Scientist: The target is a glutathione S-transferase family protein from Caulobacteraceae.

Target sequence: MKLYSVDLSPYATRVRMAIHAKGLDVEIAPPPGGDLKSAEYLAVNPMGKIPALVLDDGTVIPESDTIVEYLEDAYPQRPLRPATPEGKARARLIARVAELYVMTQGLTLFGQMNPAARDQAVVDDAFGKIDEALVHLNHVMGPGPYAVEGDLTTADCALVPLLFFMGVFGQVFGKGDVMAKYGKLGPYWAFIQTDPVMAEGIAEMAEALRVRMGGG

Starting minibinder: DDDDDDEVYREVQEGLKIIDELASGMSTSDYQEAAKALIALIENVPDPSEELKDILKFVKLMLAFSFMLQ

Folding the sequences together gives this model.
Amino acid sequence: MKLYSVDLSPYATRVRMAIHAKGLDVEIAPPPGGDLKSAEYLAVNPMGKIPALVLDDGTVIPESDTIVEYLEDAYPQRPLRPATPEGKARARLIARVAELYVMTQGLTLFGQMNPAARDQAVVDDAFGKIDEALVHLNHVMGPGPYAVEGDLTTADCALVPLLFFMGVFGQVFGKGDVMAKYGKLGPYWAFIQTDPVMAEGIAEMAEALRVRMGGG
Amino acid sequence: DDDDDDEVYREVQEGLKIIDELASGMSTSDYQEAAKALIALIENVPDPSEELKDILKFVKLMLAFSFMLQ
């Protein structure tokens, strides 16, 4: 199997983390020439997005959540699903709250990154909405230390890359550690960086950011 | 000389304006292309000012973030 991936993508990192946690032998490759719109890549994935998993028979599975579900169905030996229907529902809920409510301000903040053109009222409003979303995320989080409970799950693979992204935005806009004030999310972020699989995925994103910033 | 430095500064400011417009728009690939061109322009400046170094840092960060939005 081959995964088309971009190192800094939180959705590609979700799949790379699941692959690593499951001990799977999957080739990780960038899209050809780093171009999602090339004719060569569009022949593989007409959606022009990453990640995409290419199976040995040539079948292509797009969408990071669908890829992770495929890996769980095809390779059950190291499960990343909670054992109960309620645990499975919580894992899915955590991932959806993070994607749908926390990440919705990403484009707004992206448009505000130039300080010379920045409207601080727009930035403050976006972080107000992120704070509302983090209140909801903190509420739906499990008792810990992982996102659902005592084990690494698909919820952690989905959540951790998005929280890395949000941490970088917090620094860029001078908001500090946006998770620290939340009773579950704060301790979670500190703990999850001690998990070897999550730490490696965070380090991959951090290194990718460092290299793209000029590698100093 | 001073005229060349003023020209580069104006080109960089125009590039930032284009990037700001594209960041508000629909096309991530157009943004990435413009950002890469601006980075190349600034990286070719010998002994860049602290302002140009700061602009380079932000444009590189913006380019990196454009991949996070895909």
């Amino acid at each position: 199997m081959k995964l088309y991936s971009v190192d800094l993508s939180p959705y590609a990192t979700r799949v790379r983390m699941a692959i690593h946690a499951k001990g799977l032998d999957v080739e990780i490759a960038p899209p050809p020439g780093g171009d999602l719109k090339s004719a060569e890549y569009l022949a593989v994935n007409p959606m022009g997005k990453i990640p995409a998993l290419v199976l040995d028979d040539g079948t292509v599975i797009p969408e990071s959540d669908t890829i992770v579900e495929y890996l769980e169905d095809a390779y059950p030996q190291r499960p990343l699903r909670p054992a109960t229907p309620e645990g499975k529902a919580r894992a899915r809920l955590i991932a959806r709250v993070a994607e749908l409510y926390v990440m919705t301000q990403g484009l707004t903040l992206f448009g505000q990154m130039n300080p010379a053109a920045r409207d601080q009222a727009v930035v403050d409003d976006a972080f107000g909405k992120i704070d509302e979303a983090l209140v909801h995320l903190n509420h739906v989080m499990g008792p810990g230390p992982y996102a659902v409970e005592g084990d690494l799950t698909t919820a952690d693979c989905a959540l951790v890359p998005l929280l890395f992204f949000m941490g970088v935005f917090g620094q860029v806009f001078g908001k500090g550690d946006v998770m620290a004030k939340y009773g579950k999310l704060g301790p979670y972020w500190a703990f999850i960086q001690t998990d070897p699989v999550m730490a490696e995925g965070i380090a991959e994103m951090a290194e990718a950011l460092r290299v793209r910033m000029g590698g100093g | 000389d001073d005229d060349d430095d003023d020209e580069v500064y104006r080109e960089v400011q125009e590039g930032l304006k284009i990037i700001d417009e594209l960041a508000s728009g629909m096309s991530t690939s157009d943004y990435q292309e413009a950002a890469k061109a601006l980075i190349a322009l600034i990286e070719n400046v010998p002994d860049p000012s602290e302002e140009l170094k700061d602009i380079l840092k932000f444009v590189k960060l913006m380019l990196a973030f454009s991949f996070m939005l895909q």

Every structure and binding outcome here is computed, not measured.

The starting binder is our first template. It has no reliable pose, so its Ser66 and Met68 have no assignable contacts. Is the S66N, M68V variant predicted to improve on it?

Colleague: No, it is a step backward. The binder still finds no definite position, so contacts cannot explain why. The template stays.

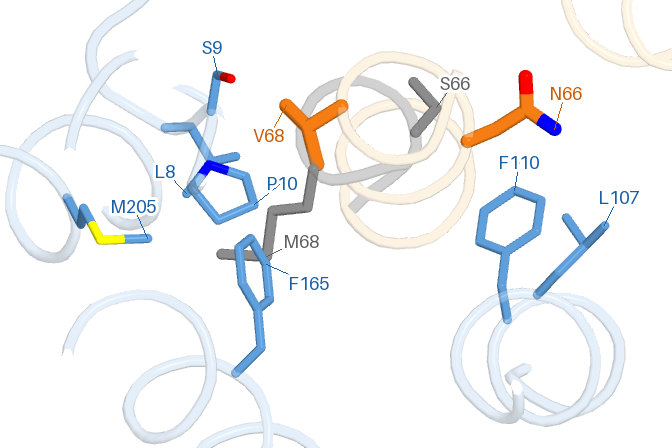
Binder edits S66N and M68V near target Pro10, Phe110 and Phe165, with old side chains gray, new ones orange and target residues blue. Dashes in these pictures mark polar contacts in a single prediction; some don't hold up in repeat predictions, and the text doesn't count them.

Scientist: Binder Ser29 in helix 2 and Phe65 in helix 3 also lack defined contacts. Do S29H and F65M enhance predicted binding?

Colleague: Yes, and both enter the template. A pose emerges, with His29 against target Lys37 and Met65 among target Phe110, Met113, Phe165, Val168 and Phe169. Flexible methionine may fit that hydrophobic patch better than a rigid ring, though either edit could be responsible.

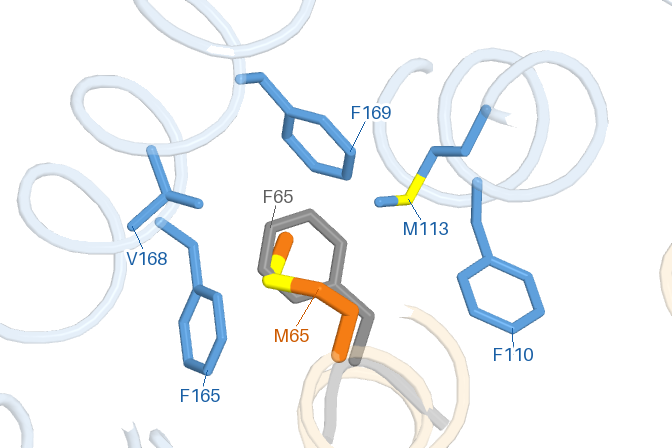
Binder F65M with target Phe110, Met113, Phe165, Val168 and Phe169.

Scientist: Ser24, in the binder's helix 1, makes no steady target contact. Which way does S24K move predicted binding?

Colleague: Upward, so it is kept. Lys24 hydrogen-bonds to the backbone of target Gly111 and Ala117 and rests on Gly111, while binder Asp20 gains contact with Ala117. Lysine probably reaches carbonyl oxygens too distant for serine.

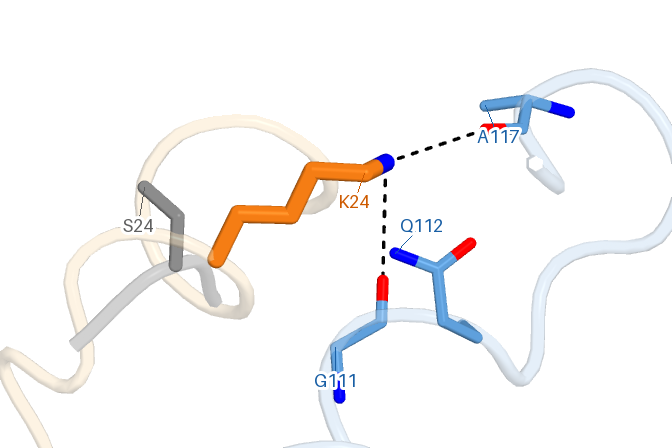
Binder S24K with target Gly111, Gln112 and Ala117.

Scientist: Binder Met68, in helix 3, lies against target Met103, Gly106, Phe165 and Phe169. Is M68A a predicted improvement?

Colleague: No, it is worse, and Met68 stays. Alanine retains only Phe165, probably leaving hydrophobic surface uncovered in this template.

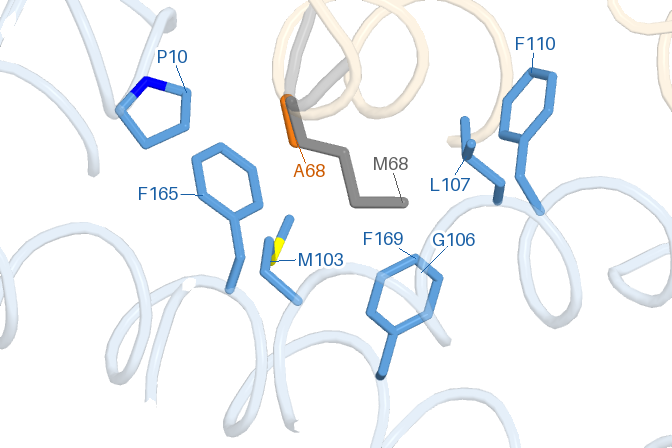
Binder M68A with target Met103, Gly106, Phe165 and Phe169.

Scientist: Binder Ala23 touches target Phe110, and Lys57 grazes target Met213. Do A23L and K57H strengthen modelled binding?

Colleague: No, it is essentially unaltered, and neither is kept. Leu23 still meets Phe110, and His57 settles on Met213. Binder Tyr31, Leu61 and Met68 gain hydrophobic contacts, but Asp20 loses target Asn114 and Ala117, including a hydrogen bond. These changes may cancel.

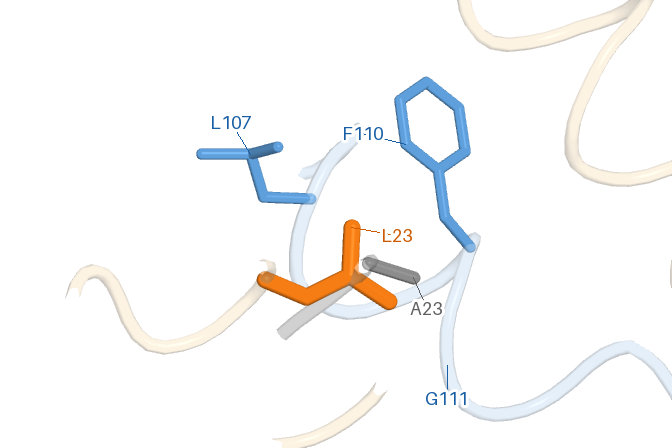
Binder A23L with target Leu107, Phe110 and Gly111.

Scientist: Binder Leu63, in helix 3, has no consistent target partner. In which direction does L63W shift predicted binding?

Colleague: Neither, so the template stands. Trp63 reaches target Arg212. Aromatic rings pair well with arginine, but this contact brings no clear benefit here.

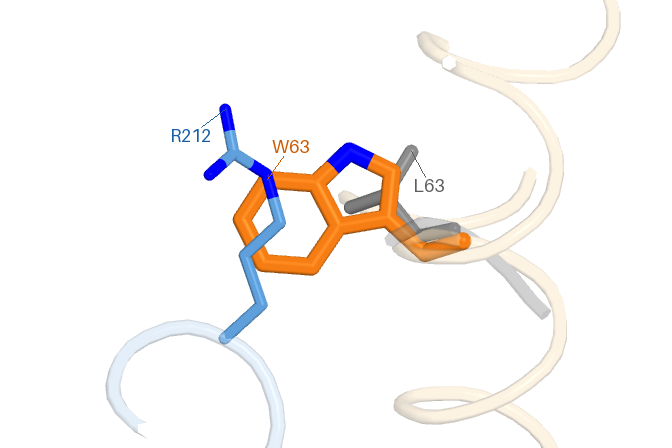
Binder L63W with target Arg212.

Scientist: Binder Leu61 sits against target Met113 and Met213. Is L61K expected to beat the template?

Colleague: No, it is far worse and is dropped. The binder loses its defined pose, plausibly because a charge is costly to bury between two methionines.

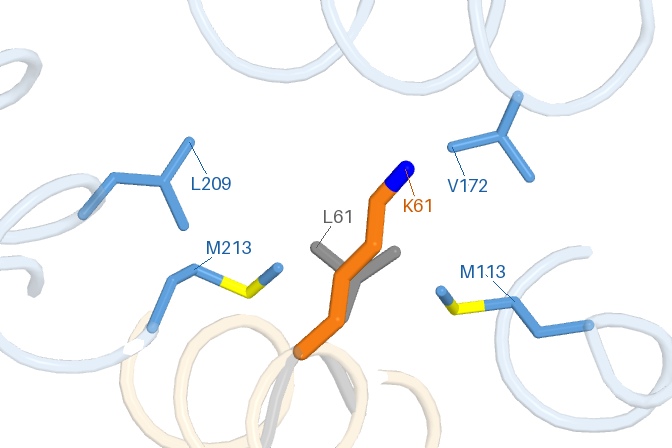
Binder L61K laid onto the earlier pose, with target Met113, Val172, Leu209 and Met213.

Scientist: Take that same leucine, along with binder Ala23 beside target Phe110. Do A23W and L61Y enhance predicted binding?

Colleague: No, they reduce it sharply, and both are discarded. Again there is no reliable pose. Either large ring could crowd the interface, and the pair doesn't reveal which.

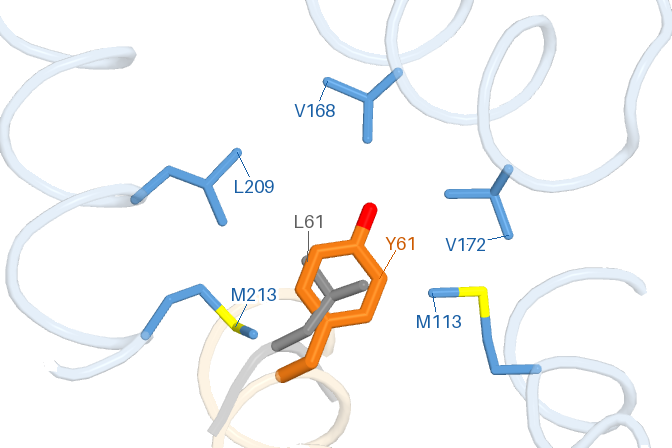
Binder L61Y with target Met113, Val168, Val172, Leu209 and Met213.

Scientist: Binder Thr28 has no steady contact, Lys57 skims target Met213, and Leu69 touches target Leu107 and Phe110. Where do T28I, K57Y and L69F take modelled binding?

Colleague: Upward, and all three join the template. Ile28 meets Phe110, Tyr57 lies against Met213, and Phe69 adds target Gly106 to leucine's partners, although binder Asp20 loses target Ala117. Broader hydrophobic coverage probably helps, but no single edit can be credited.

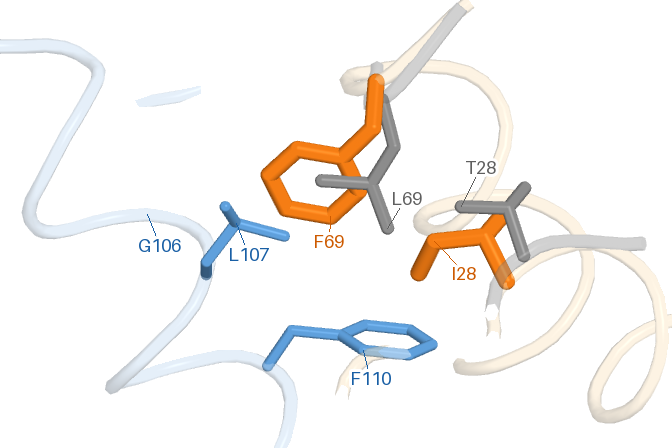
Binder L69F and T28I with target Gly106, Leu107 and Phe110.

Scientist: In the binder's helix 2, Tyr31 touches target Phe110, while Lys36 has no regular partner. Is the Y31H, K36E variant predicted to be better?

Colleague: Yes, and it becomes the template. His31 keeps Phe110, and Glu36 makes no steady contact. Binder Lys24 picks its hydrogen bond to the target's Gly111 backbone up again. The effect may be indirect, since the edited residues' contacts don't explain it.

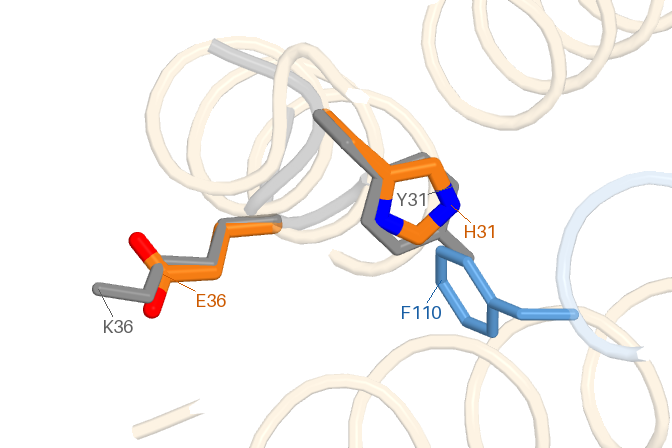
Binder Y31H and K36E, with target Phe110.

Scientist: Binder Ala64 rests on target Arg212, and the terminal Gln70 brushes target Ser9, Tyr11, Leu36 and Ile50. Do A64G and Q70F enhance expected binding?

Colleague: No, they weaken it greatly, so neither stays. Gly64 only grazes target Leu8, Phe165, Leu209 and Arg212. Phe70 makes a backbone hydrogen bond to Ser9, but binder Phe69 loses target Met103. Glycine may loosen the helix, or the new ring may displace its end.

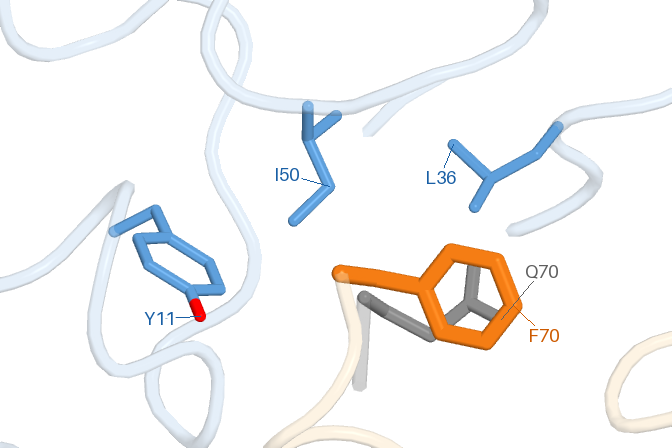
Binder Q70F with target Tyr11, Leu36 and Ile50.

Scientist: Binder Ile28 contacts target Phe110, Lys60 contacts target Met213, and Leu63 just reaches target Arg212. Which way does predicted binding go with I28A, K60L and L63A?

Colleague: Steeply downward, leaving the template unchanged. No dependable pose remains. The two alanines remove hydrophobic bulk that may support the interface or the binder's fold, but replacing the lysine could matter too.

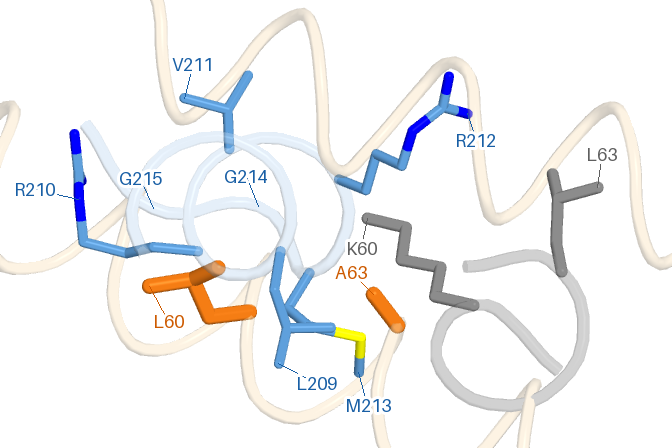
Binder K60L and L63A laid onto the earlier pose, with target Leu209, Arg212 and Met213.

Scientist: Binder Phe58 lies against target Met113 and Asn114, and Leu63 still grazes Arg212. Are F58T and L63W a predicted improvement?

Colleague: Yes, and both are carried forward. Thr58 keeps only Asn114, Trp63 leans on Arg212, and binder Met62 loses target Phe110. L63W alone was neutral earlier, which suggests that a smaller, polar residue suits the spot beside Asn114. The template has changed since then, however, so tryptophan may contribute.

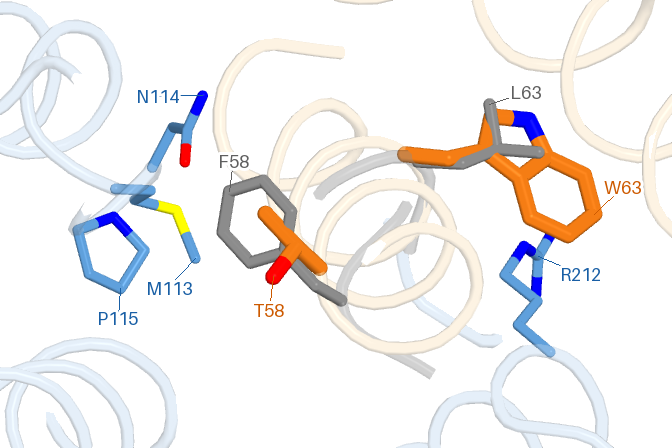
Binder F58T and L63W with target Met113, Asn114, Pro115 and Arg212.

Scientist: Binder Lys24 hydrogen-bonds to the target backbone at Gly111 and Ala117, and Met68 contacts target Met103, Phe165 and Phe169. Do K24F and M68W enhance modelled binding?

Colleague: No, it falls a long way, and both are rejected. Phe24 cannot make those bonds and scarcely reaches Gly111. Trp68 adds target Gly106 and Leu162, and binder Leu61 gains target Val172, but Phe69 loses Met103. Lost hydrogen bonds, crowding by tryptophan or both may outweigh the added contacts.

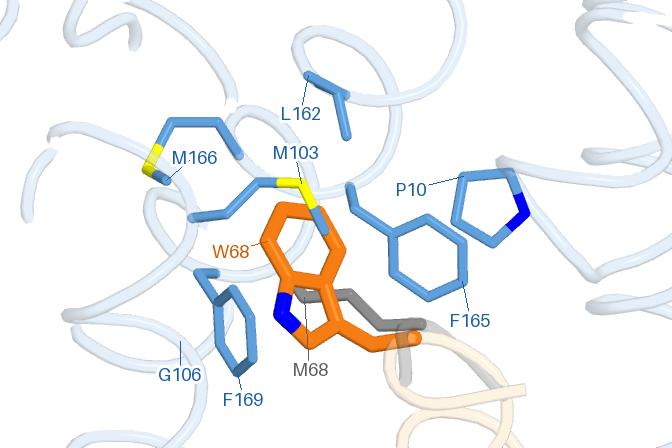
Binder M68W with target Met103, Gly106, Leu162, Phe165 and Phe169.

Scientist: Binder Glu33 has no steady contact, Met68 has those same three partners, and Gln70 makes a backbone hydrogen bond to target Ser9. How do E33K, M68A and Q70N shift predicted binding?

Colleague: Not appreciably, so the template stays. Lys33 brushes target Asp35, Ala68 touches target Pro10 and Phe165, and Asn70 rests on target Leu36 and Ile50. Binder Phe69 gains Phe169, perhaps covering for the missing methionine.

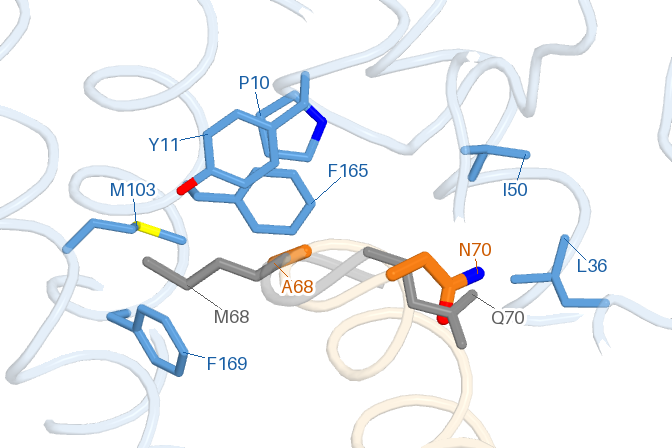
Binder M68A and Q70N with target Pro10, Leu36, Ile50 and Phe165.

Scientist: With Met68 still against Met103, Phe165 and Phe169, is M68A alone predicted to improve on this template?

Colleague: No, it is roughly equal, and Met68 remains. Ala68 keeps only Phe165, while binder Phe69 gains Phe169 and Leu61 gains target Val172. This edit hurt when position 69 was leucine, so the larger neighbour may now compensate, although other positions have changed too.

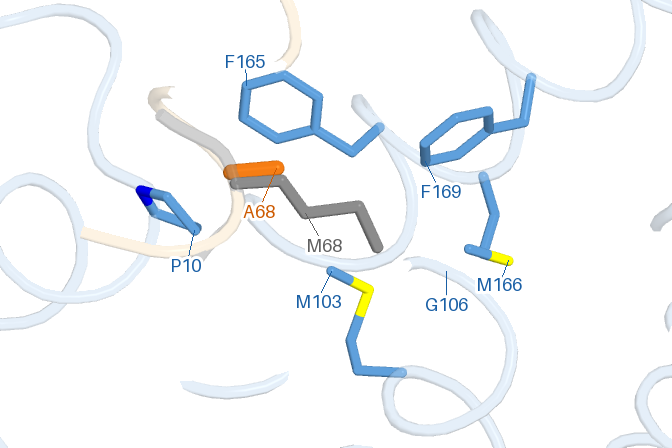
Binder M68A with target Pro10, Met103, Phe165 and Phe169.

Scientist: Which design is best overall?

Colleague: The template carrying S24K, T28I, S29H, Y31H, K36E, K57Y, F58T, L63W, F65M and L69F. It has a confident pose and is predicted to bind far better than the start.

Final sequence: DDDDDDEVYREVQEGLKIIDELAKGMSIHDHQEAAEALIALIENVPDPSEELKDILYTVKLMWAMSFMFQ

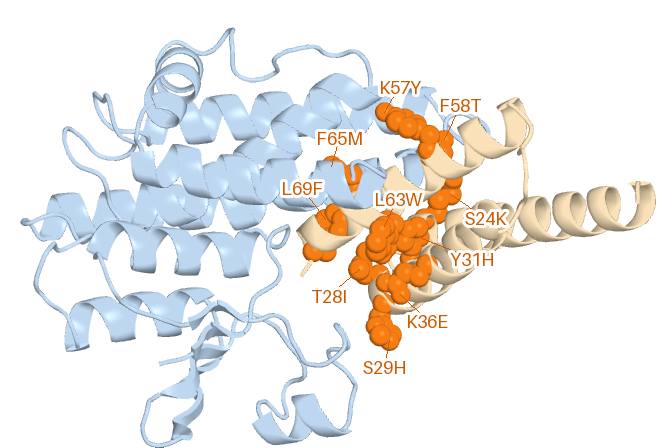
The final complex, with the target pale blue, the binder pale orange and side chains that differ from the start as orange spheres.

Scientist: What does this target want from a binder?

Colleague: The predictions favor hydrophobic coverage of target Leu107, Phe110, Met113, Phe165, Phe169 and Met213, mainly from helix 3. On the binder, that means methionine at 65, leucine at 61 and phenylalanine at 69, with Ile28 also covering Phe110. Met68 adds contact, but alanine is tolerated there in the final design.

Around that core, they favor a long hydrogen-bond donor at binder position 24 for the target's Gly111 and Ala117 backbone. The best design also places aromatics at 57 and 63 against target Met213 and Arg212, and small, polar Thr58 beside target Asn114, though these gains came in combinations.

Avoid a charge at binder position 61. From combined edits only, the predictions also warn against large rings at 23, 24, 61, 68 and 70, glycine at 64, and trimming 28 and 63 to alanine while replacing Lys60.